A minibinder for the archaeal VapC9 PIN-like domain

The binder covers a surface of the archaeal VapC9 PIN-like domain-containing protein where helices flank a short loop. The helices offer aromatic and aliphatic side chains bordered by lysines, and the loop presents an arginine and an asparagine. The binder has 67 residues and meets this surface with two helices. None of these binders has been made or assayed, so all structures and binding effects are predictions.

Target sequence: MNVVLDANALMMPFEYRLNLDLEIKRVLGNVNILVPSCILGELERLSRKRWEAKAALQLAKKYEMIEVEKLGDNGVLEAAKKLNAYVVTNDRAFARILKKEGIKVISMKQNHLVIEND

Starting binder: MSEEEKKRLEEARMNLQAALDQLKIAGTILKEAIENGDDDVEEIKKIFNRHLDIADTFYQEVIRLLQ

The predicted pose of the binder on its target:
């Protein structure tokens, strides 16, 4: 079972009271956590301005990278399809797109991750 | 120690390690902010303290399982 993280998910531990690994384990058990290559690029750019992104980039290096051709949300969607993965995101518009594509979504509510129903 | 107890202890240790990983990252960011005189030091310190609290919770669980 695989989970794909976007940039906002990787920044959650530095904005909210949660541990990302422990929350993913709590909702899904032991899974493979992956970061799309486009998200590493996004975090590198953001890290020049924001300390949260710098921290998130260090956290992201803990996880396996998946190479994707597309950028941004489309890169995350590409990774999730390739891996048949859950996606962690708080972006409501992107969550709707993911659900329409049949991809399961995990979001944060009150400092905890929850699996969203369709 | 029984196999069940060994499994519980190993899981608790892995949870503690996950908490320590994020605390270490917060600590590195805090150290850099202090060294550079960044305006964000107090905000980063708050985040560091949150991760310290999380790690302490899992440390206490490891200690409980060793008793």
């Amino acid at each position: 079972m695989n989970v794909v993280l976007d940039a906002n998910a990787l920044m959650m531990p530095f904005e909210y009271r949660l541990n990302l690994d422990l929350e993913i384990k709590r909702v899904l058990g032991n899974v493979n956590i992956l970061v799309p290559s486009c998200i590493l690029g996004e975090l590198e750019r953001l890290s020049r301005k924001r300390w949260e992104a710098k921290a998130a980039l260090q956290l992201a290096k803990k996880y396996e990278m998946i190479e994707v051709e597309k950028l941004g949300d489309n890169g995350v969607l590409e990774a999730a399809k390739k891996l048949n993965a859950y996606v962690v995101t708080n972006d409501r518009a992107f969550a709707r797109i993911l659900k329409k594509e049949g991809i399961k979504v995990i979001s944060m509510k009150q400092n905890h991750l929850v699996i969203e129903n369709d | 120690m029984s196999e069940e107890e060994k499994k519980r202890l190993e899981e608790a240790r892995m949870n503690l390690q996950a908490a320590l990983d994020q605390l270490k990252i917060a600590g590195t960011i805090l150290k850099e902010a202090i060294e550079n005189g960044d305006d964000d030091v107090e905000e980063i310190k708050k985040i560091f303290n949150r991760h310290l609290d999380i790690a302490d919770t899992f440390y206490q669980e490891v200690i409980r399982l060793l008793q």

In the binder's first helix, Ala18 and Gln22 hydrogen-bond to target Asn19, while Ile25 and Ile29 cover a patch that includes target Phe14, Trp51, Ala55 and Leu59. From the second helix, Glu43, Ile44 and Ile47 gather around target Trp51, and Asp53 pairs with target Arg17. Replacements are always in the binder, and target residues are labelled as such.

1. Glu43Met leaves predicted binding essentially unchanged. The glutamate rests against target Trp51, close to the like charge of target Glu52. Methionine removes that charge but only grazes the tryptophan, so relief from repulsion may be offset by lost packing. The starting binder remains the best design so far.

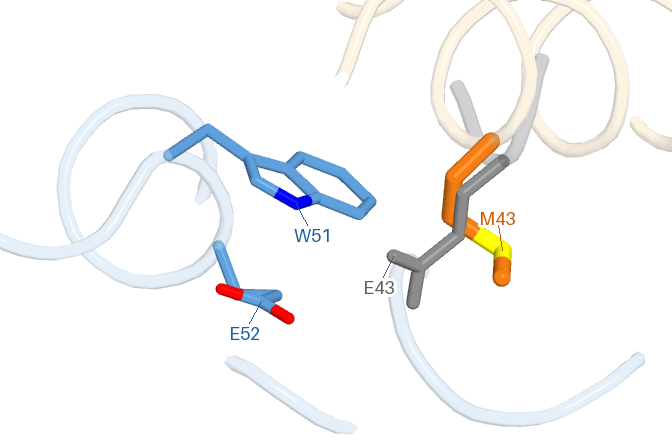
Glu43Met beside target Trp51 and Glu52, with the old side chain in gray, the new one in orange and the target's residues in blue. Throughout, dashed lines are the polar contacts of just the one model drawn; the description keeps to bonds found in a majority of the models.

2. Ile29Leu gives a much poorer predicted binder. Isoleucine lies against target Trp51, Lys54 and Ala55, whereas leucine keeps only the last two. Binder Gln22 also trades its hydrogen bond to target Asn19 for one to the backbone of target Leu20. Isoleucine and leucine have the same size but branch differently, which suggests that a shape able to reach the tryptophan matters here. Ile29 stays.

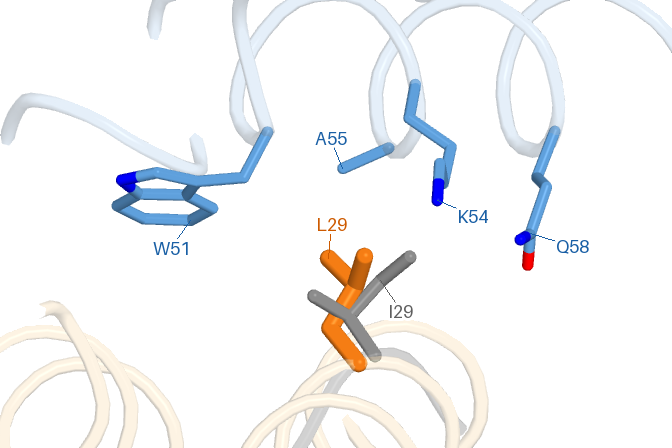
Ile29Leu with target Trp51, Lys54, Ala55 and Gln58.

3. With Ala18Val, the design is far less likely to bind, by the model. Alanine sits against target Leu22 and hydrogen-bonds through its backbone to target Asn19. Valine contacts target Asp21 and Leu22 but lacks that bond. Binder Gln22 also loses its bond to target Asn19, and binder Asp21 its salt bridge to target Lys62. The branched side chain probably prevents the helix from approaching closely, and it is not kept.

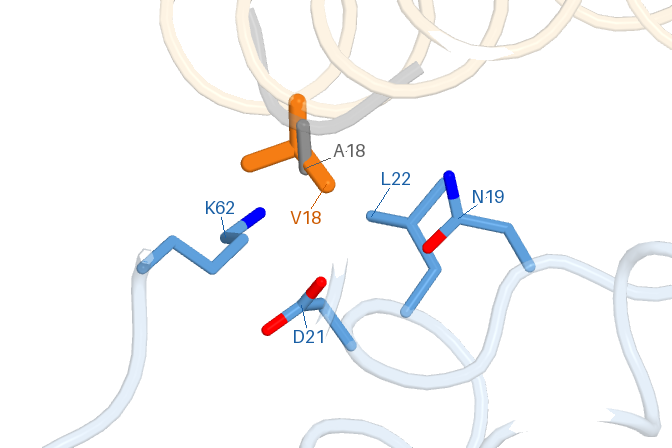
Ala18Val with target Asn19, Asp21, Leu22 and Lys62.

4. The variant combining Ala18Ser, Gln22Tyr, Lys24Glu and Thr28Ser is far inferior by the score. It cannot be placed reliably on the target, so its contacts are unknown. Beforehand, Lys24 and Thr28 have little or no contact, while Ala18 and Gln22 both bond to target Asn19. Disruption there is plausible, but no single replacement can be blamed, and all four are dropped.

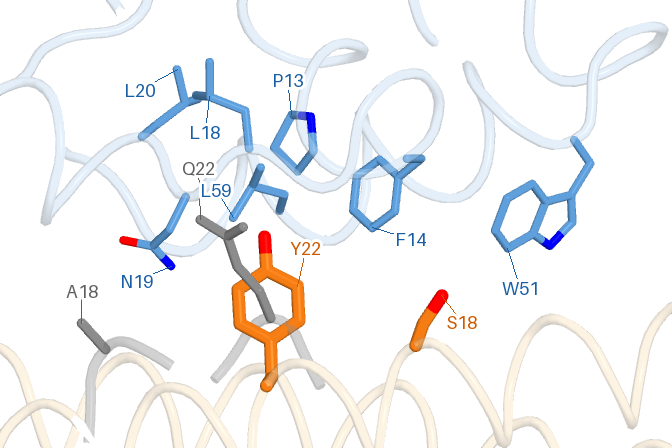
Gln22Tyr and Ala18Ser with target residues including Pro13, Phe14, Asn19 and Leu59.

5. Asp53Glu makes no appreciable difference to predicted binding. Both acids form a salt bridge with target Arg17, whose long, flexible side chain can presumably accommodate the extra methylene group. Asp53 is retained.

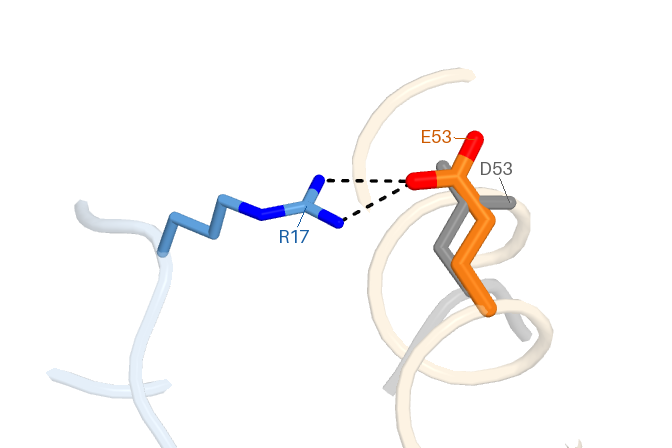
Asp53Glu beside target Arg17.

6. Ile47Phe sharply reduces predicted binding. Isoleucine fits against two aromatic residues, target Phe14 and Trp51. The phenylalanine variant has no dependable bound arrangement, so crowding by its large, rigid ring is only a possible explanation. The starting binder is still the best design so far.

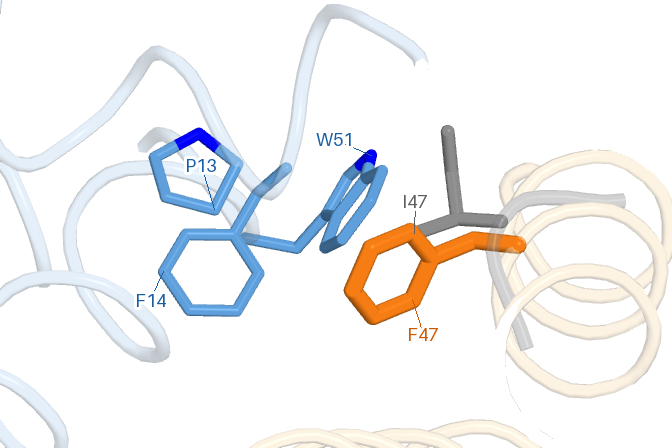
Ile47Phe with target Pro13, Phe14 and Trp51.

7. Gln22Asp improves predicted binding. Glutamine lies against target Pro13 and Asn19 and hydrogen-bonds to the latter. Aspartate gives up the packing but keeps the bond, suggesting that a short hydrogen-bond acceptor suits this spot. Elsewhere, binder Arg50 now meets target Tyr16, although it also comes near the like charge of target Arg17. The Asp22 variant becomes the best design so far.

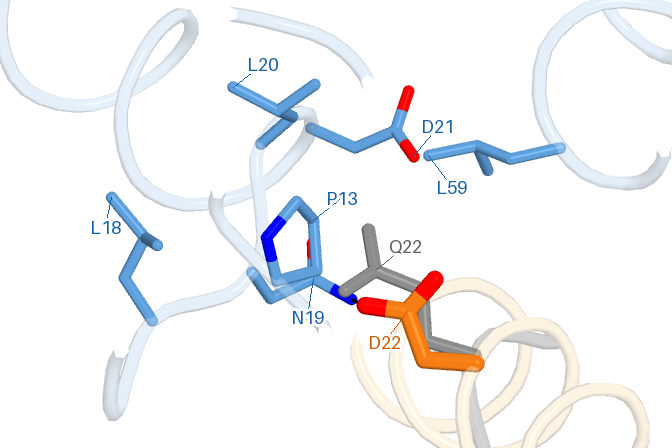
Gln22Asp with target Pro13, Leu18, Asn19, Leu20, Asp21 and Leu59.

8. Phe58Ala yields a better predicted binder. The phenylalanine leans on target Leu22, while alanine makes no lasting contact. Binder Glu11 loses its packing and salt bridge with target Lys25, and Ala18 its packing with target Leu22. In exchange, Arg50 hydrogen-bonds to the backbone of target Glu15, and Ile54 reaches target Leu18. Removing the ring may let the second helix settle against the target's loop. Ala58 is carried forward with Asp22.

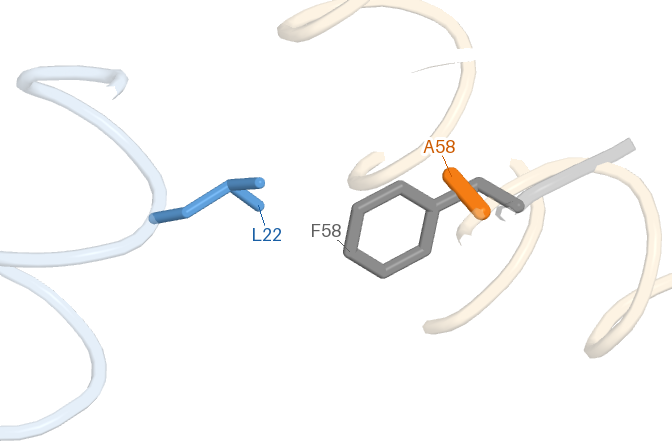
Phe58Ala beside target Leu22.

9. Together, Glu11Ala, Ile25Val, Glu32Arg and Asp40Ser make the design much less likely to bind, by the model. Position 11 only brushes target Lys25 either way, and Val25 keeps the isoleucine's partners, target Phe14, Ala55, Gln58 and Leu59, with a smaller side chain. Arg32 forfeits the salt bridge from Glu32 to target Lys54, Ser40 has little hold on target Trp51, and Ile54 leaves target Leu18. Any of these changes could contribute, and none of the replacements is kept.

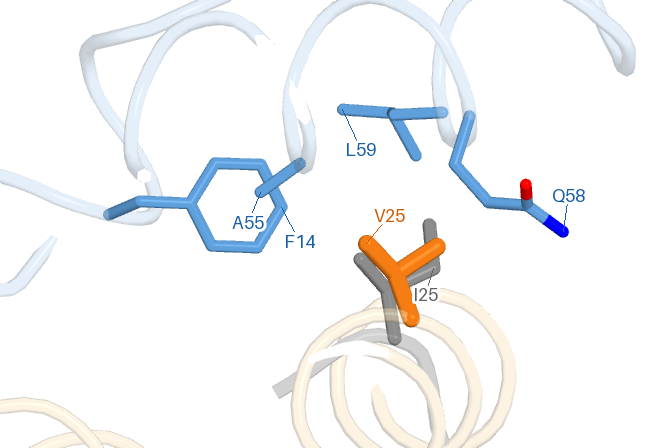
Ile25Val with target Phe14, Ala55, Gln58 and Leu59.

10. Asp22Leu is markedly inferior by the score. The new leucine contacts target Pro13, Phe14, Asn19 and Leu59, but its side chain cannot hydrogen-bond. Binder Ala18 regains its contact with target Leu22, while Arg50 loses its bond to target Glu15 and Ile54 its contact with target Leu18. Broader nonpolar packing appears to be no substitute for the polar link to target Asn19. Asp22 stays.

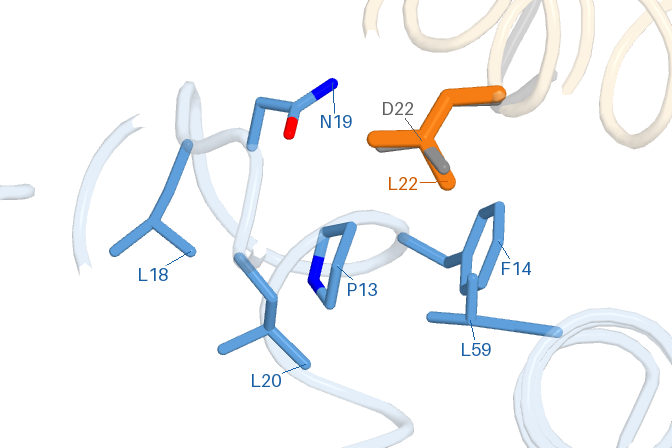
Asp22Leu with target Pro13, Phe14, Leu18, Asn19, Leu20 and Leu59.

11. Asp53Glu, now made in the design carrying Asp22 and Ala58, again leaves predicted binding about the same. The salt bridge to target Arg17 persists, so the length of the acid seems unimportant in either background. The best design so far keeps aspartate.

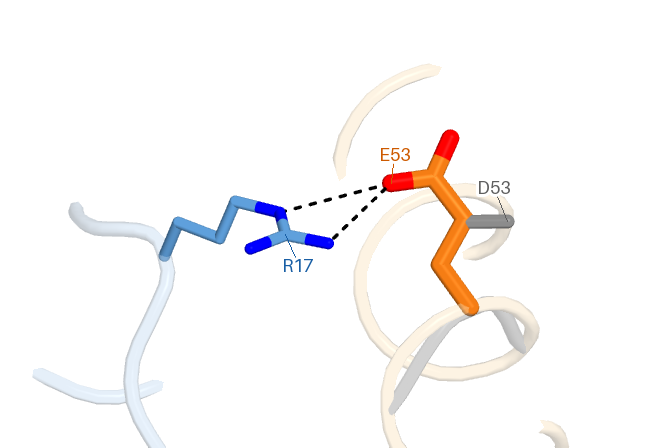
Asp53Glu next to target Arg17.

12. A variant with Glu11Val, Ala18Gly, Glu43Arg and Ile44Gln is a far poorer predicted binder. Its position on the target is too uncertain for contacts to be read. Before the change, Glu11 scarcely reaches the target, Ala18 engages target Asn19 and Asp21, and Glu43 and Ile44 rest on target Trp51. Glycine could loosen the first helix, and glutamine could weaken the nonpolar cover of the tryptophan, but the effects cannot be separated. The set is discarded.

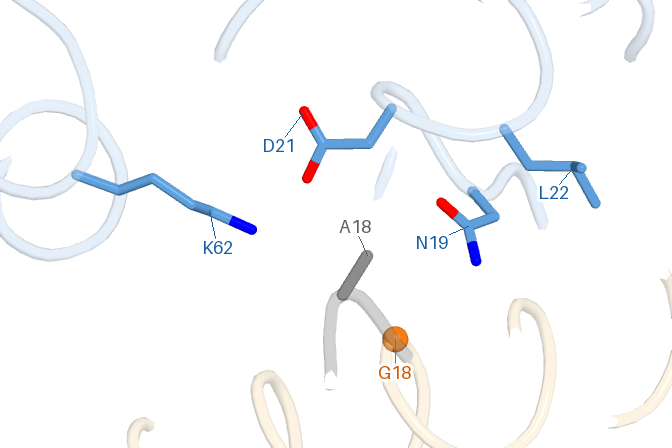
Ala18Gly with target Asn19, Asp21, Leu22 and Lys62.

13. Glu43Pro is level with the best design so far by the score. Proline makes only slight contact with target Trp51, and binder Asp40 loses its packing there, but the like charge near target Glu52 is gone. Proline usually disrupts helices and may be tolerated because this position lies near the start of one. It is not adopted.

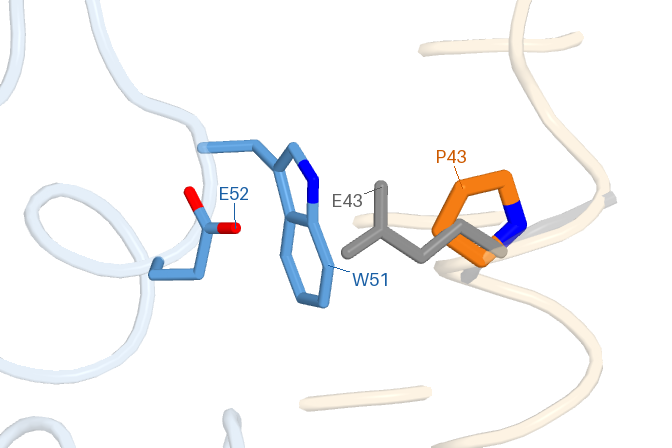
Glu43Pro with target Trp51 and Glu52.

14. With Asp22Ala, predicted binding is greatly reduced. Alanine just grazes target Phe14 and cannot replace the aspartate's hydrogen bond to target Asn19. The backbone bond from Ala18 to that asparagine also disappears, and Glu43 comes away from target Trp51. Binder Asn15 switches its hydrogen bond from target Lys25 to target Asn19, apparently without making up the loss. Both a small and a large nonpolar residue fare badly at position 22, which points to the hydrogen bond as the important feature. Asp22 is retained.

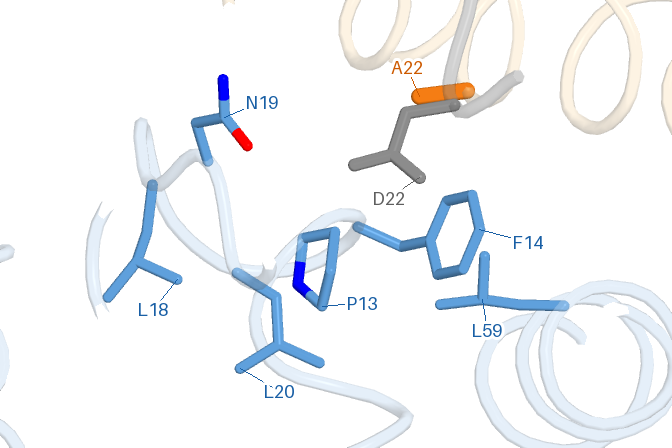
Asp22Ala with target Pro13, Phe14, Leu18, Asn19, Leu20 and Leu59.

15. The Glu43Gln variant is about as likely to bind as the best design so far, by the model. Glutamine preserves the packing against target Trp51 while removing the charge near target Glu52. Since this brings no gain, the repulsion is probably minor, and the methionine and proline results suggest that the packing is dispensable too. Glu43 remains.

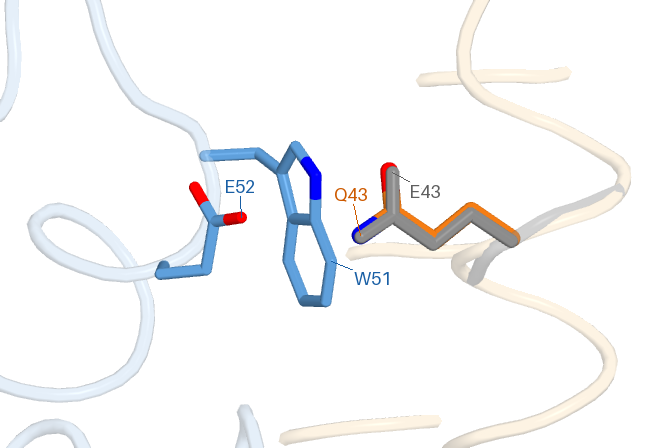
Glu43Gln with target Trp51 and Glu52.

16. Ile47Met holds predicted binding steady. Methionine contacts target Phe14 and Trp51 as isoleucine does, and the hydrogen bond from binder Arg50 moves from the backbone of target Glu15 to that of target Phe14. A flexible nonpolar chain seems to fit where phenylalanine, tried in the starting binder, does not. Ile47 stays.

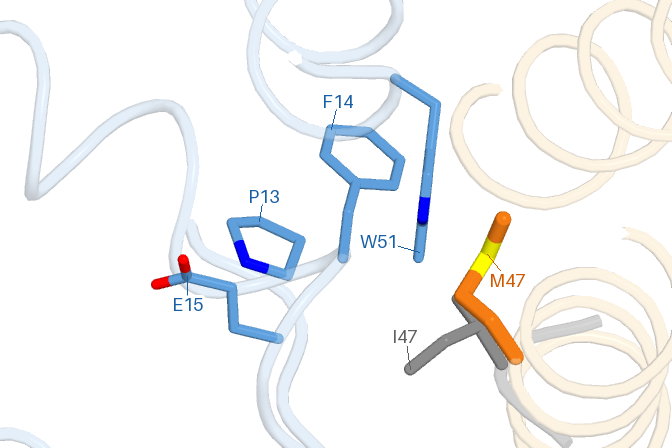
Ile47Met with target Pro13, Phe14, Glu15 and Trp51.

17. The combination of Ile29Met, Ile34Val, Arg50Gly and Ala58Gln is superior by the score. Met29 keeps contact with target Lys54, Ala55 and, unlike leucine, target Trp51. Position 34 has no stable contact before or after. Gly50 gives up the arginine's bond to target Glu15 and most of its contact with target Arg17, but also removes a positive charge from that neighbourhood. Gln58 reaches target Leu22, perhaps without the crowding of a phenyl ring, and Glu43 gains a hydrogen bond to target Trp51. The improvement cannot be assigned to any one replacement, and all four are kept.

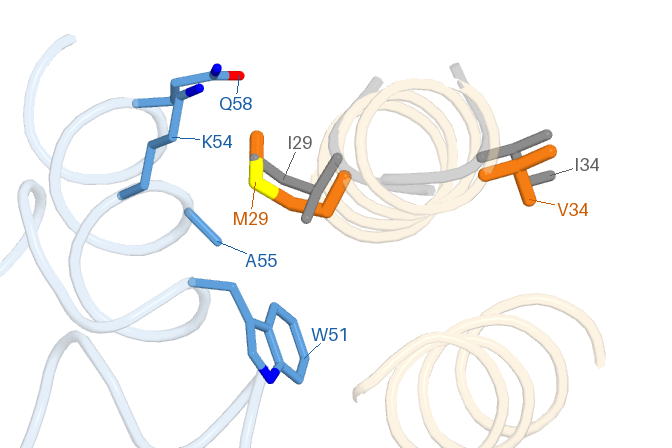
Ile29Met and Ile34Val with target Trp51, Lys54, Ala55 and Gln58.

The best design overall is variant 17, which differs from the start by Gln22Asp, Ile29Met, Ile34Val, Arg50Gly and Phe58Gln. It is a far better predicted binder than the starting design, and its interface is modelled with confidence.

Final binder: MSEEEKKRLEEARMNLQAALDDLKIAGTMLKEAVENGDDDVEEIKKIFNGHLDIADTQYQEVIRLLQ

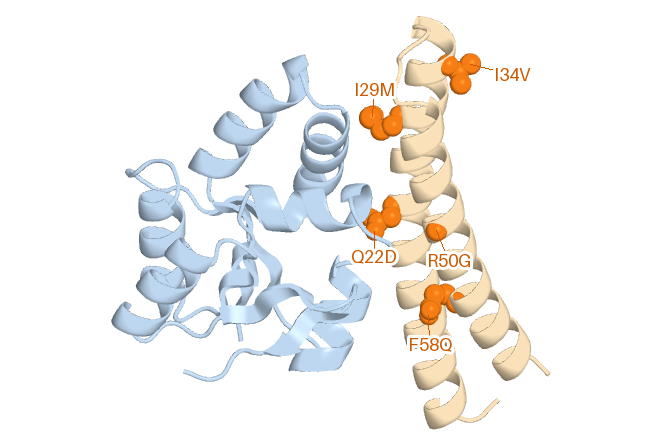
The whole final complex, with the target in pale blue, the binder in pale orange and the side chains that differ from the start as orange spheres.

The predictions favor a close polar fit around target Asn19. At binder position 22 this means a hydrogen-bonding side chain, with aspartate preferred to glutamine and strongly preferred to leucine or alanine. At position 18, alanine leaves room for the backbone to bond to the same asparagine, and valine is best avoided.

They also favor nonpolar side chains of suitable shape over target Phe14, Trp51 and Ala55, supplied by binder positions 25, 29, 44 and 47. Isoleucine is retained at 25 and 44, although neither is varied alone. Isoleucine or methionine serves at 29 and 47, whereas leucine at 29 and phenylalanine at 47 are strongly disfavored.

Around this core, the modelled interface pairs binder Asp21, Glu32 and Asp53 with target Lys62, Lys54 and Arg17, respectively, and either acid serves at 53. Binder Asn15 hydrogen-bonds to target Lys25, and His51 to the backbone of target Pro13. Position 43 accepts varied side chains, while position 58 does better with something smaller than phenylalanine. Above all, the predictions favor keeping the hydrogen bonds to target Asn19 and the fit against the aromatic patch over simply adding hydrophobic bulk.